# Shaping a minibinder against a carboxypeptidase regulatory-like domain-containing protein

The target is a carboxypeptidase regulatory-like domain-containing protein from Planctomycetia.

Target sequence: MLRVPLVLCLLAAGCSGGPKLAEVEGVVKLNGKPLSGIQVEFWPEGSGPRSIGVTDEQGRFTLSSDDGKKKGAVVGKHKVVLKDVGVMGDKFLGRAGENVDMTKGQKPRIGGQYADPTKTPLTRDVTTGKCNIELDLKDP

Starting binder: MSEEQRRKVRKLIRQFRRVMRRITRRYRELYREAKERGLTDEAVRRKREEAQRRGEIYPPESLSDITRLFLLYRRKRIRKFLKLLREILSE

The structures and binding effects described here, however plausible, are computed rather than measured.

## Helix 3 and the loop before it

The first variant gives the binder tryptophan in place of Leu72 and phenylalanine in place of Lys76. Leu72 grazes the target's Gln39, Val54 and Val85, while Lys76 has no steady partner. For this pair, the model expects binding to hold about level. Trp72 rests on the target's Val54 and Val85, and Phe76 on Gly86, but added contact brings no evident benefit. The starting design remains the current lead.

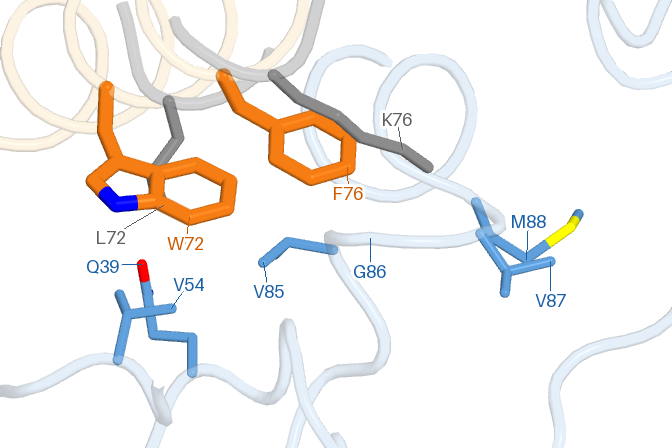
Tryptophan at 72 and phenylalanine at 76 near target Val54, Val85 and Gly86, with old side chains gray, new ones orange and target residues blue. Each close-up shows one of several predicted models, with close polar atoms joined by dashes; the discussion ignores those that don't recur across predictions.

Next come methionine in place of Glu61 and valine in place of Leu72. Glu61 forms salt bridges with the target's Arg50 and Lys83, though it lies near the like-charged Glu41. Versus the current lead, this variant is predicted to bind far worse. No reliable pose emerges, perhaps because methionine cannot pair with those positive charges.

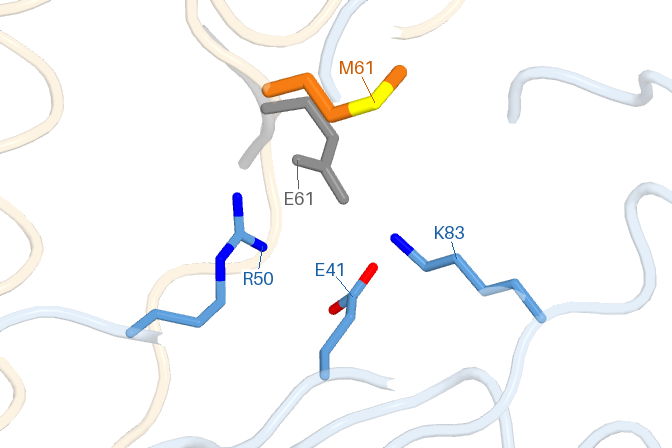
Methionine at 61, overlaid on the earlier pose, near target Glu41, Arg50 and Lys83.

Now glutamine in place of Glu61 accompanies aspartate in place of Glu33, which only brushes the target's Arg95. With these installed, the binder is expected to prove far inferior. Its placement is uncertain. Glutamine keeps glutamate's shape without its charge, which suggests the charge matters, although neither swap is isolated.

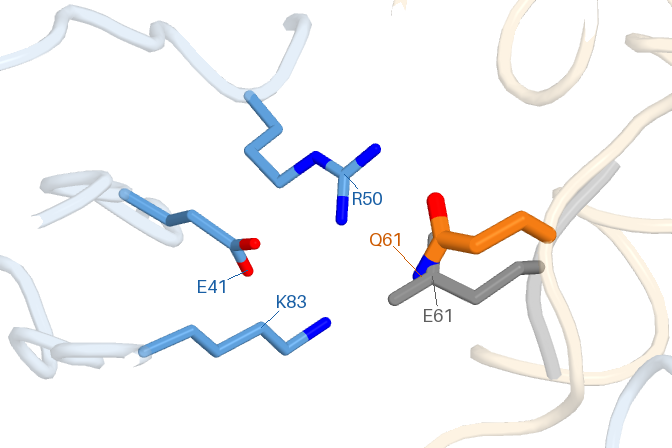
Glutamine at 61, overlaid on the earlier pose, near target Glu41, Arg50 and Lys83.

Consider phenylalanine in place of Leu69, a helix 3 residue lying against the target's Gln39. The predicted effect on binding is strongly favorable. Phe69 spreads across the target's Lys83, Asp84, Val85, Met88 and Phe92, and the binder's Leu72 settles onto Val85. The ring probably covers a hydrophobic patch that leucine misses. This variant becomes the current lead.

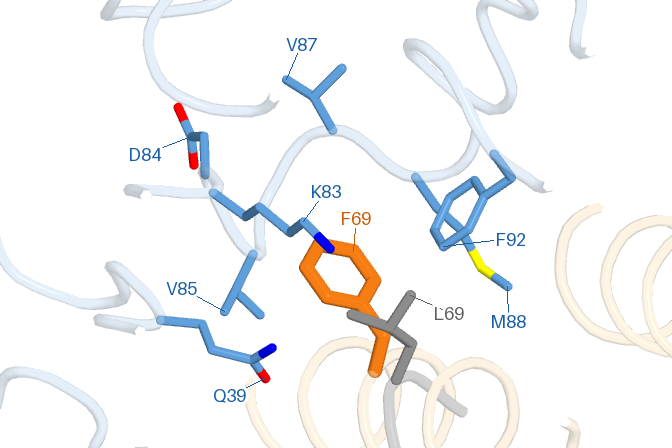
Phenylalanine at 69 among target Gln39, Val85, Met88 and Phe92.

## Helices 1 and 2 and their neighbors

The next variant has methionine in place of Phe69, on that patch, and phenylalanine in place of Arg37, which hydrogen-bonds to the backbone of the target's Leu93. It is predicted to lose much of its affinity. The model finds no convincing arrangement, and either the missing ring or the missing hydrogen bond could be responsible.

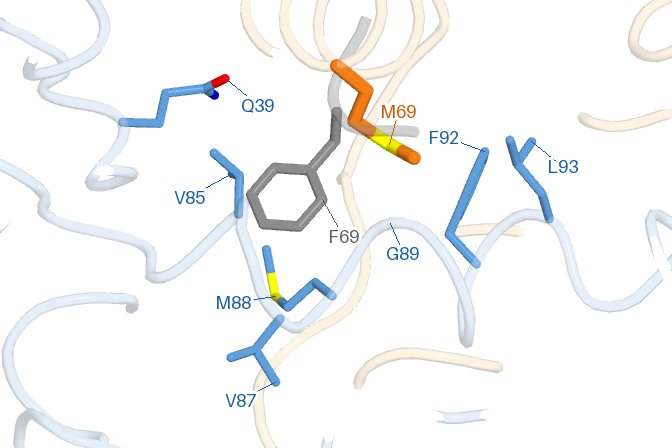
Methionine at 69 near target Val85, Met88 and Phe92.

Take isoleucine in place of Arg48, a helix 2 residue that lies on the target's Trp43 and pairs with Asp66, near the like-charged Arg50. When you make this swap, predicted affinity falls sharply. No dependable pose remains. Arginine probably suits this spot because it offers both a long stem for the ring and a charge for the acid.

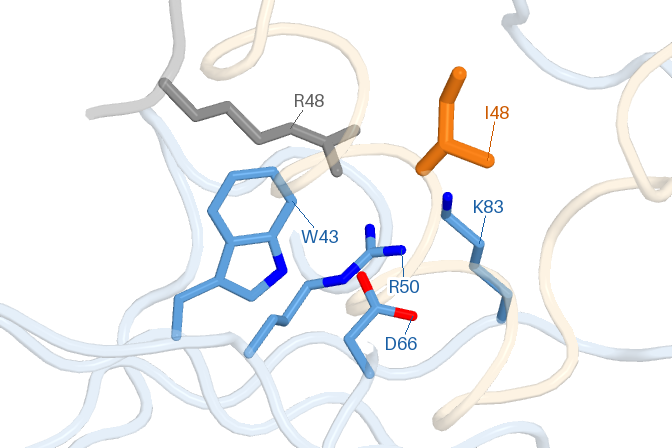
Isoleucine at 48, overlaid on the earlier pose, near target Trp43, Arg50 and Asp66.

Glutamate in place of Arg48 comes with glutamine in place of Arg22, which skims the target's Thr103 and Lys104. For these swaps, the model expects binding to fall steeply. The binder shifts, and Gln22 grazes the target's Phe92 and Ala96. Glu48 still reaches the target's Trp43 but cannot pair with Asp66, again suggesting a need for positive charge.

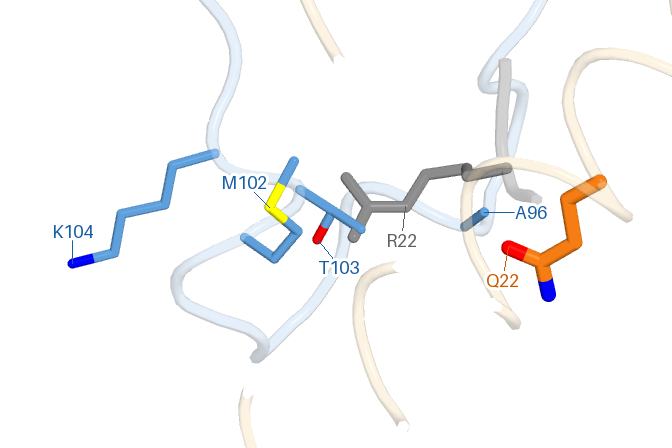
Glutamine at 22 near target Ala96, Thr103 and Lys104.

Now try isoleucine in place of Glu33 and histidine in place of Arg77. The old residues lightly touch the target's Leu93 and Thr103, respectively. Versus the current lead, the variant is computed to bind far worse. The pose moves and neither new residue finds a steady partner. Such faint original contacts do not explain so large a loss.

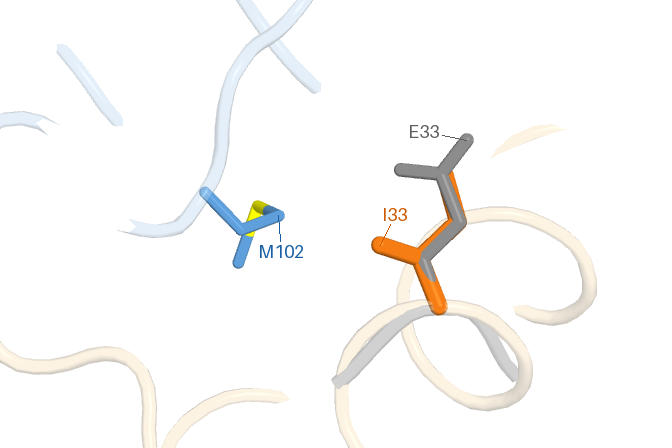
Isoleucine at 33 near target Met102, with the old binder overlaid on the new pose.

## The surface around target Met88 and Phe92

Tryptophan in place of Phe69 enlarges the ring on the target's hydrophobic patch. With it installed, the binder is expected to prove roughly equivalent. Trp69 covers the target's Met88, Gly89 and Phe92 and hydrogen-bonds to the Val85 backbone. The site apparently has room for a larger ring without rewarding it, and Phe69 stays.

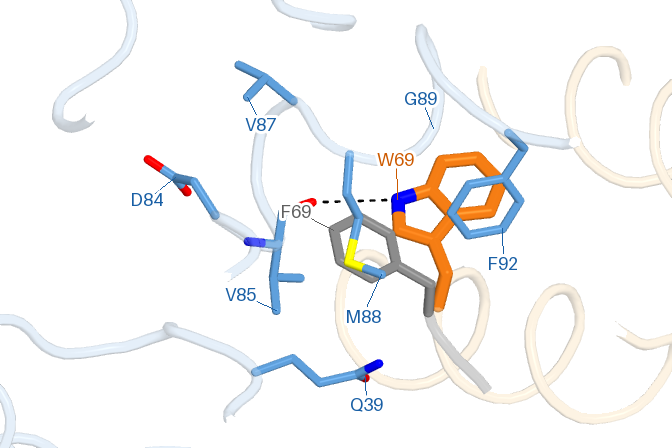
Tryptophan at 69 near target Val85, Met88, Gly89 and Phe92.

Aspartate in place of Phe69 puts a charge at the same position. The predicted effect is about neutral. The binder shifts, Asp69 forms a salt bridge with the target's Lys91, and the binder's Ile23 and Tyr27 meet the target's Phe92. These contacts may compensate for the ring. The current lead is unchanged.

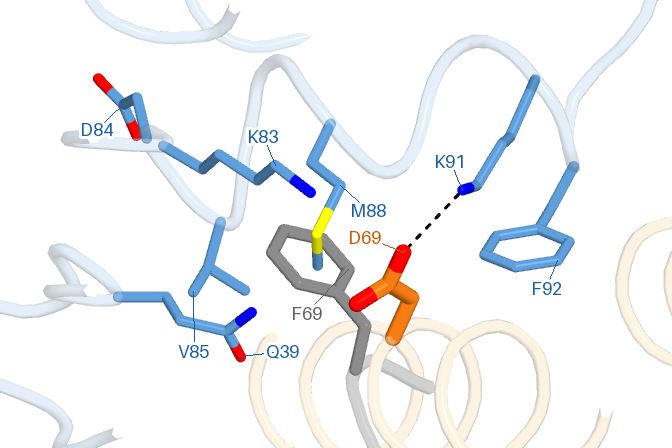
Aspartate at 69 near target Met88, Lys91 and Phe92.

Glycine in place of Phe69 is paired with glutamate in place of Leu30, which rests on the target's Phe92. This variant is predicted to keep about the same affinity. Gly69 scarcely reaches the target's Met88, but Glu30 pairs with Lys91, and the binder's Ile23 and Tyr27 again meet Phe92. Helix 1 seems able to make up for a missing ring, though the current lead stands.

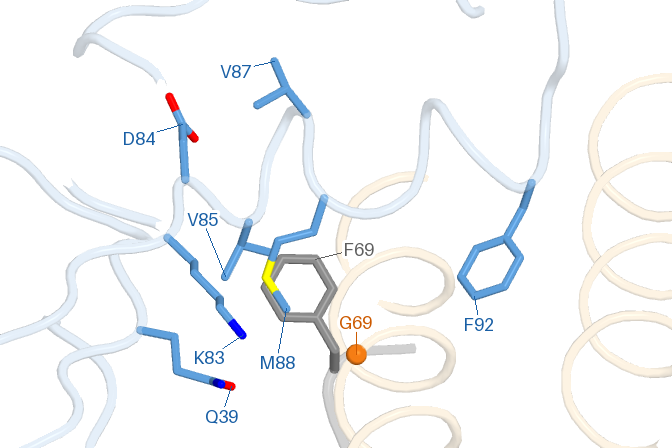
Glycine at 69 near target Val85, Met88 and Phe92.

Next are glycine in place of Leu72, which sits on the target's Val54 and Val85, and histidine in place of Tyr73, which covers Val85, Gly86 and Met88. When you make both swaps, predicted affinity drops heavily. The complex has no trustworthy pose. Both reduce hydrophobic surface, and glycine may also loosen the helix.

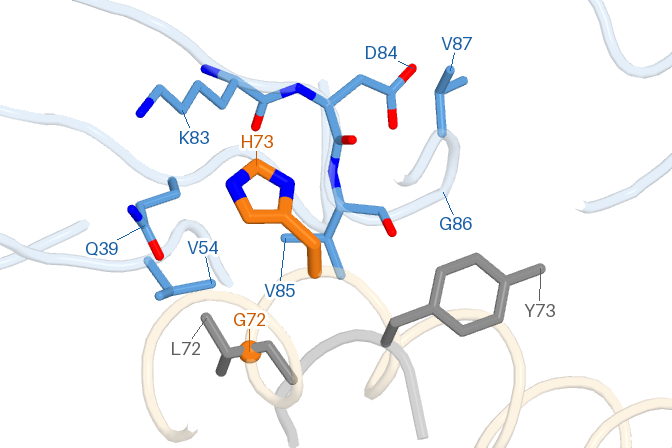
Glycine at 72 and histidine at 73, overlaid on the earlier pose, near target Val54, Val85 and Gly86.

## The binder's loops and adjoining helices

Glutamine in place of Tyr73 joins arginine in place of Ile57, a loop residue nestled against the target's Trp43, Lys79, Pro117 and Thr118. For this pair, the model expects a large fall in binding. It cannot place the binder with confidence. Arginine may suit that largely nonpolar niche poorly, but losing the tyrosine could matter as much.

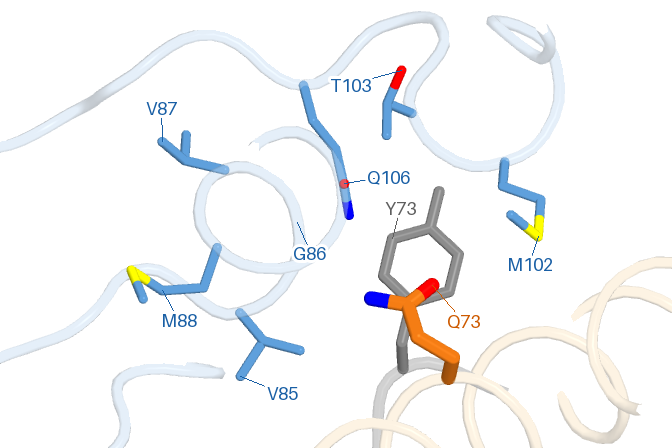
Glutamine at 73 near target Val85, Gly86 and Met88.

Valine in place of Arg37 changes only the residue that hydrogen-bonds to the target's Leu93 backbone. Versus the current lead, it is predicted to bind far worse. No settled pose appears. Valine's side chain cannot donate that bond, though arginine might also support the binder's own fold.

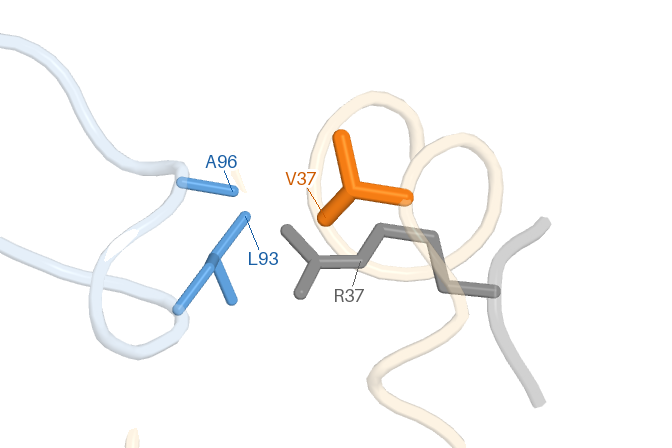
Valine at 37, overlaid on the earlier pose, near target Leu93 and Ala96.

Now valine in place of Phe69 comes with serine in place of Leu39, a loop residue just touching the target's Leu93. With both installed, the binder is expected to prove much inferior. Val69 still meets the target's Met88 and Phe92, while Ser39 has no steady contact. The pose shifts, pulling the binder's Ile57 off the target's Trp43 and Lys79, which may explain the loss.

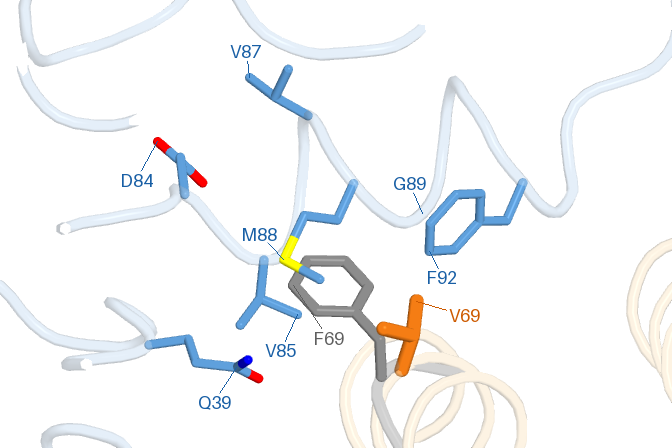
Valine at 69 near target Val85, Met88 and Phe92.

## Along helix 3 and its approach

Methionine in place of Phe69, on the hydrophobic patch, now appears alone. Its predicted effect is plainly unfavorable. Met69 touches the target's Gln39, Val85 and Phe92 but misses Met88. Like leucine, it seems to cover the patch poorly, without the helix 1 compensation seen in the aspartate and glycine variants.

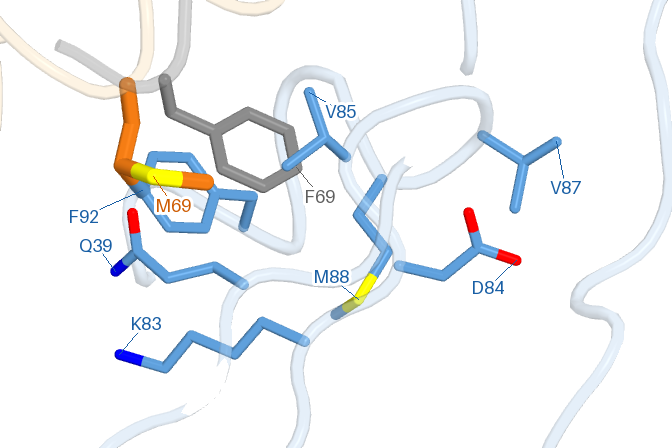
Methionine at 69 near target Gln39, Val85, Met88 and Phe92.

Take phenylalanine in place of Glu61, which in the current lead pairs with the target's Lys83, contacts Phe92 and hydrogen-bonds to the Leu93 backbone. This variant is predicted to lose a great deal of affinity. Its pose is unresolved. Like methionine and glutamine here, phenylalanine lacks the negative charge that probably secures this loop.

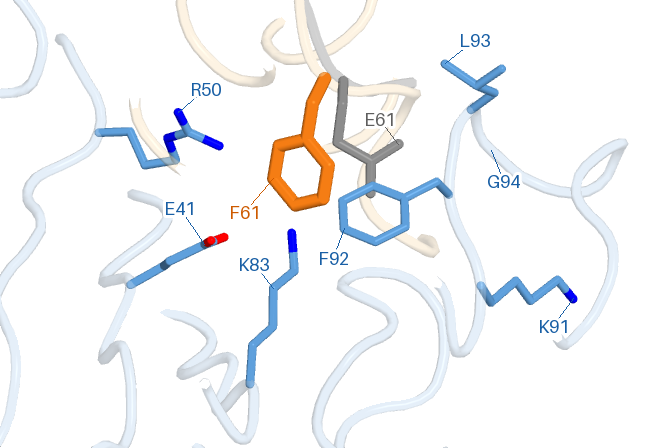
Phenylalanine at 61, overlaid on the earlier pose, near target Arg50, Lys83 and Phe92.

Isoleucine in place of Arg48, the partner of the target's Trp43 and Asp66, returns with alanine in place of Tyr73, which lies over Val85, Gly86 and Met88. When you combine them, predicted affinity plunges. No credible pose forms. Ile48 does this alone, so we learn little about position 73.

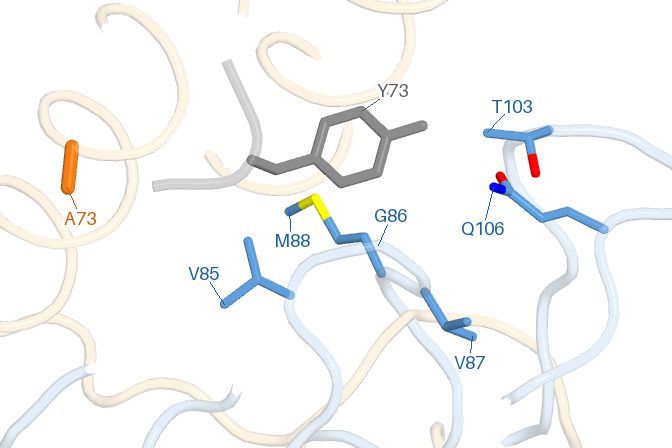
Alanine at 73, overlaid on the earlier pose, near target Val85, Gly86 and Met88.

Consider leucine in place of Val19, which has no steady target contact, with tyrosine in place of Lys76, which lies on the target's Val85 and Gly86 near the like-charged Arg109. For these swaps, the model expects binding to rise clearly. Leu19 brushes the target's Leu93 and Met102, while Tyr76 rests on Gly86 and hydrogen-bonds to Gln106. That bond and relief of repulsion may help, though neither swap can be credited alone. This variant becomes the current lead.

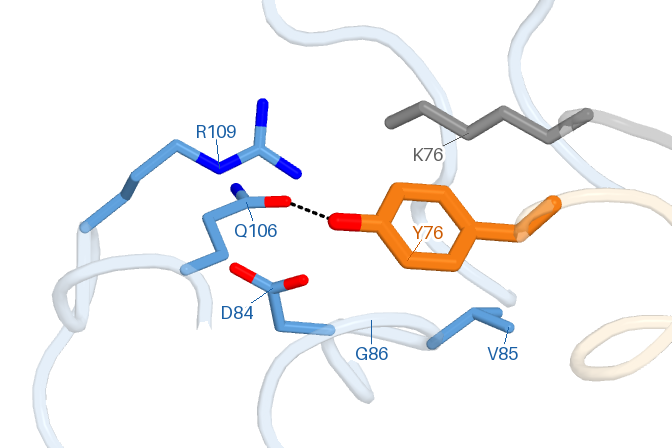
Tyrosine at 76 near target Gly86, Gln106 and Arg109.

## What the target asks of a binder

The best design overall carries Leu19, Phe69 and Tyr76. It is predicted to bind far better than the start, with a confidently modelled interface.

Final binder: MSEEQRRKVRKLIRQFRRLMRRITRRYRELYREAKERGLTDEAVRRKREEAQRRGEIYPPESLSDITRFFLLYRRYRIRKFLKLLREILSE

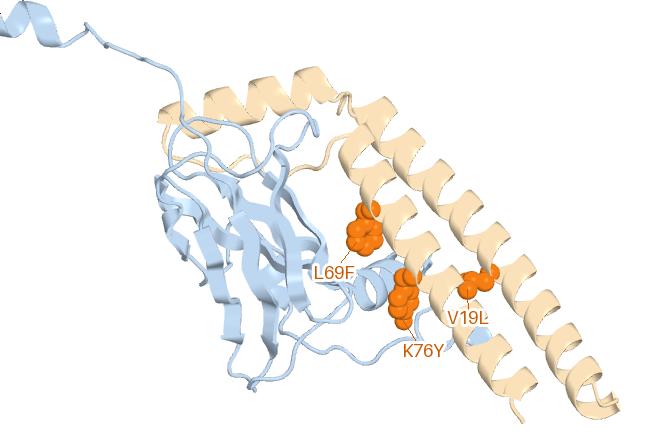
The final complex, target pale blue and binder pale orange, with side chains that differ from the start as orange spheres.

The predictions favor covering the target's Val85, Met88 and Phe92 with an aromatic ring at binder position 69, flanked by Leu72 and Tyr73. Phenylalanine or tryptophan serves there, and the aspartate and glycine variants keep pace with new helix 1 contacts. The predictions also favor Leu19 and Tyr76 as a pair, reaching toward the target's Met102 and Gln106.

Elsewhere, they favor keeping the binder's Arg48 against the target's Trp43 and Asp66, and its Glu61 near Arg50 and Lys83. Binder Arg37 also seems worth keeping, although it has no clear contact in the final model, as does the hydrophobic Ile57, on weaker evidence. The choices to avoid are leucine or methionine at 69 and hydrophobic replacements for the charges at 37, 48 and 61.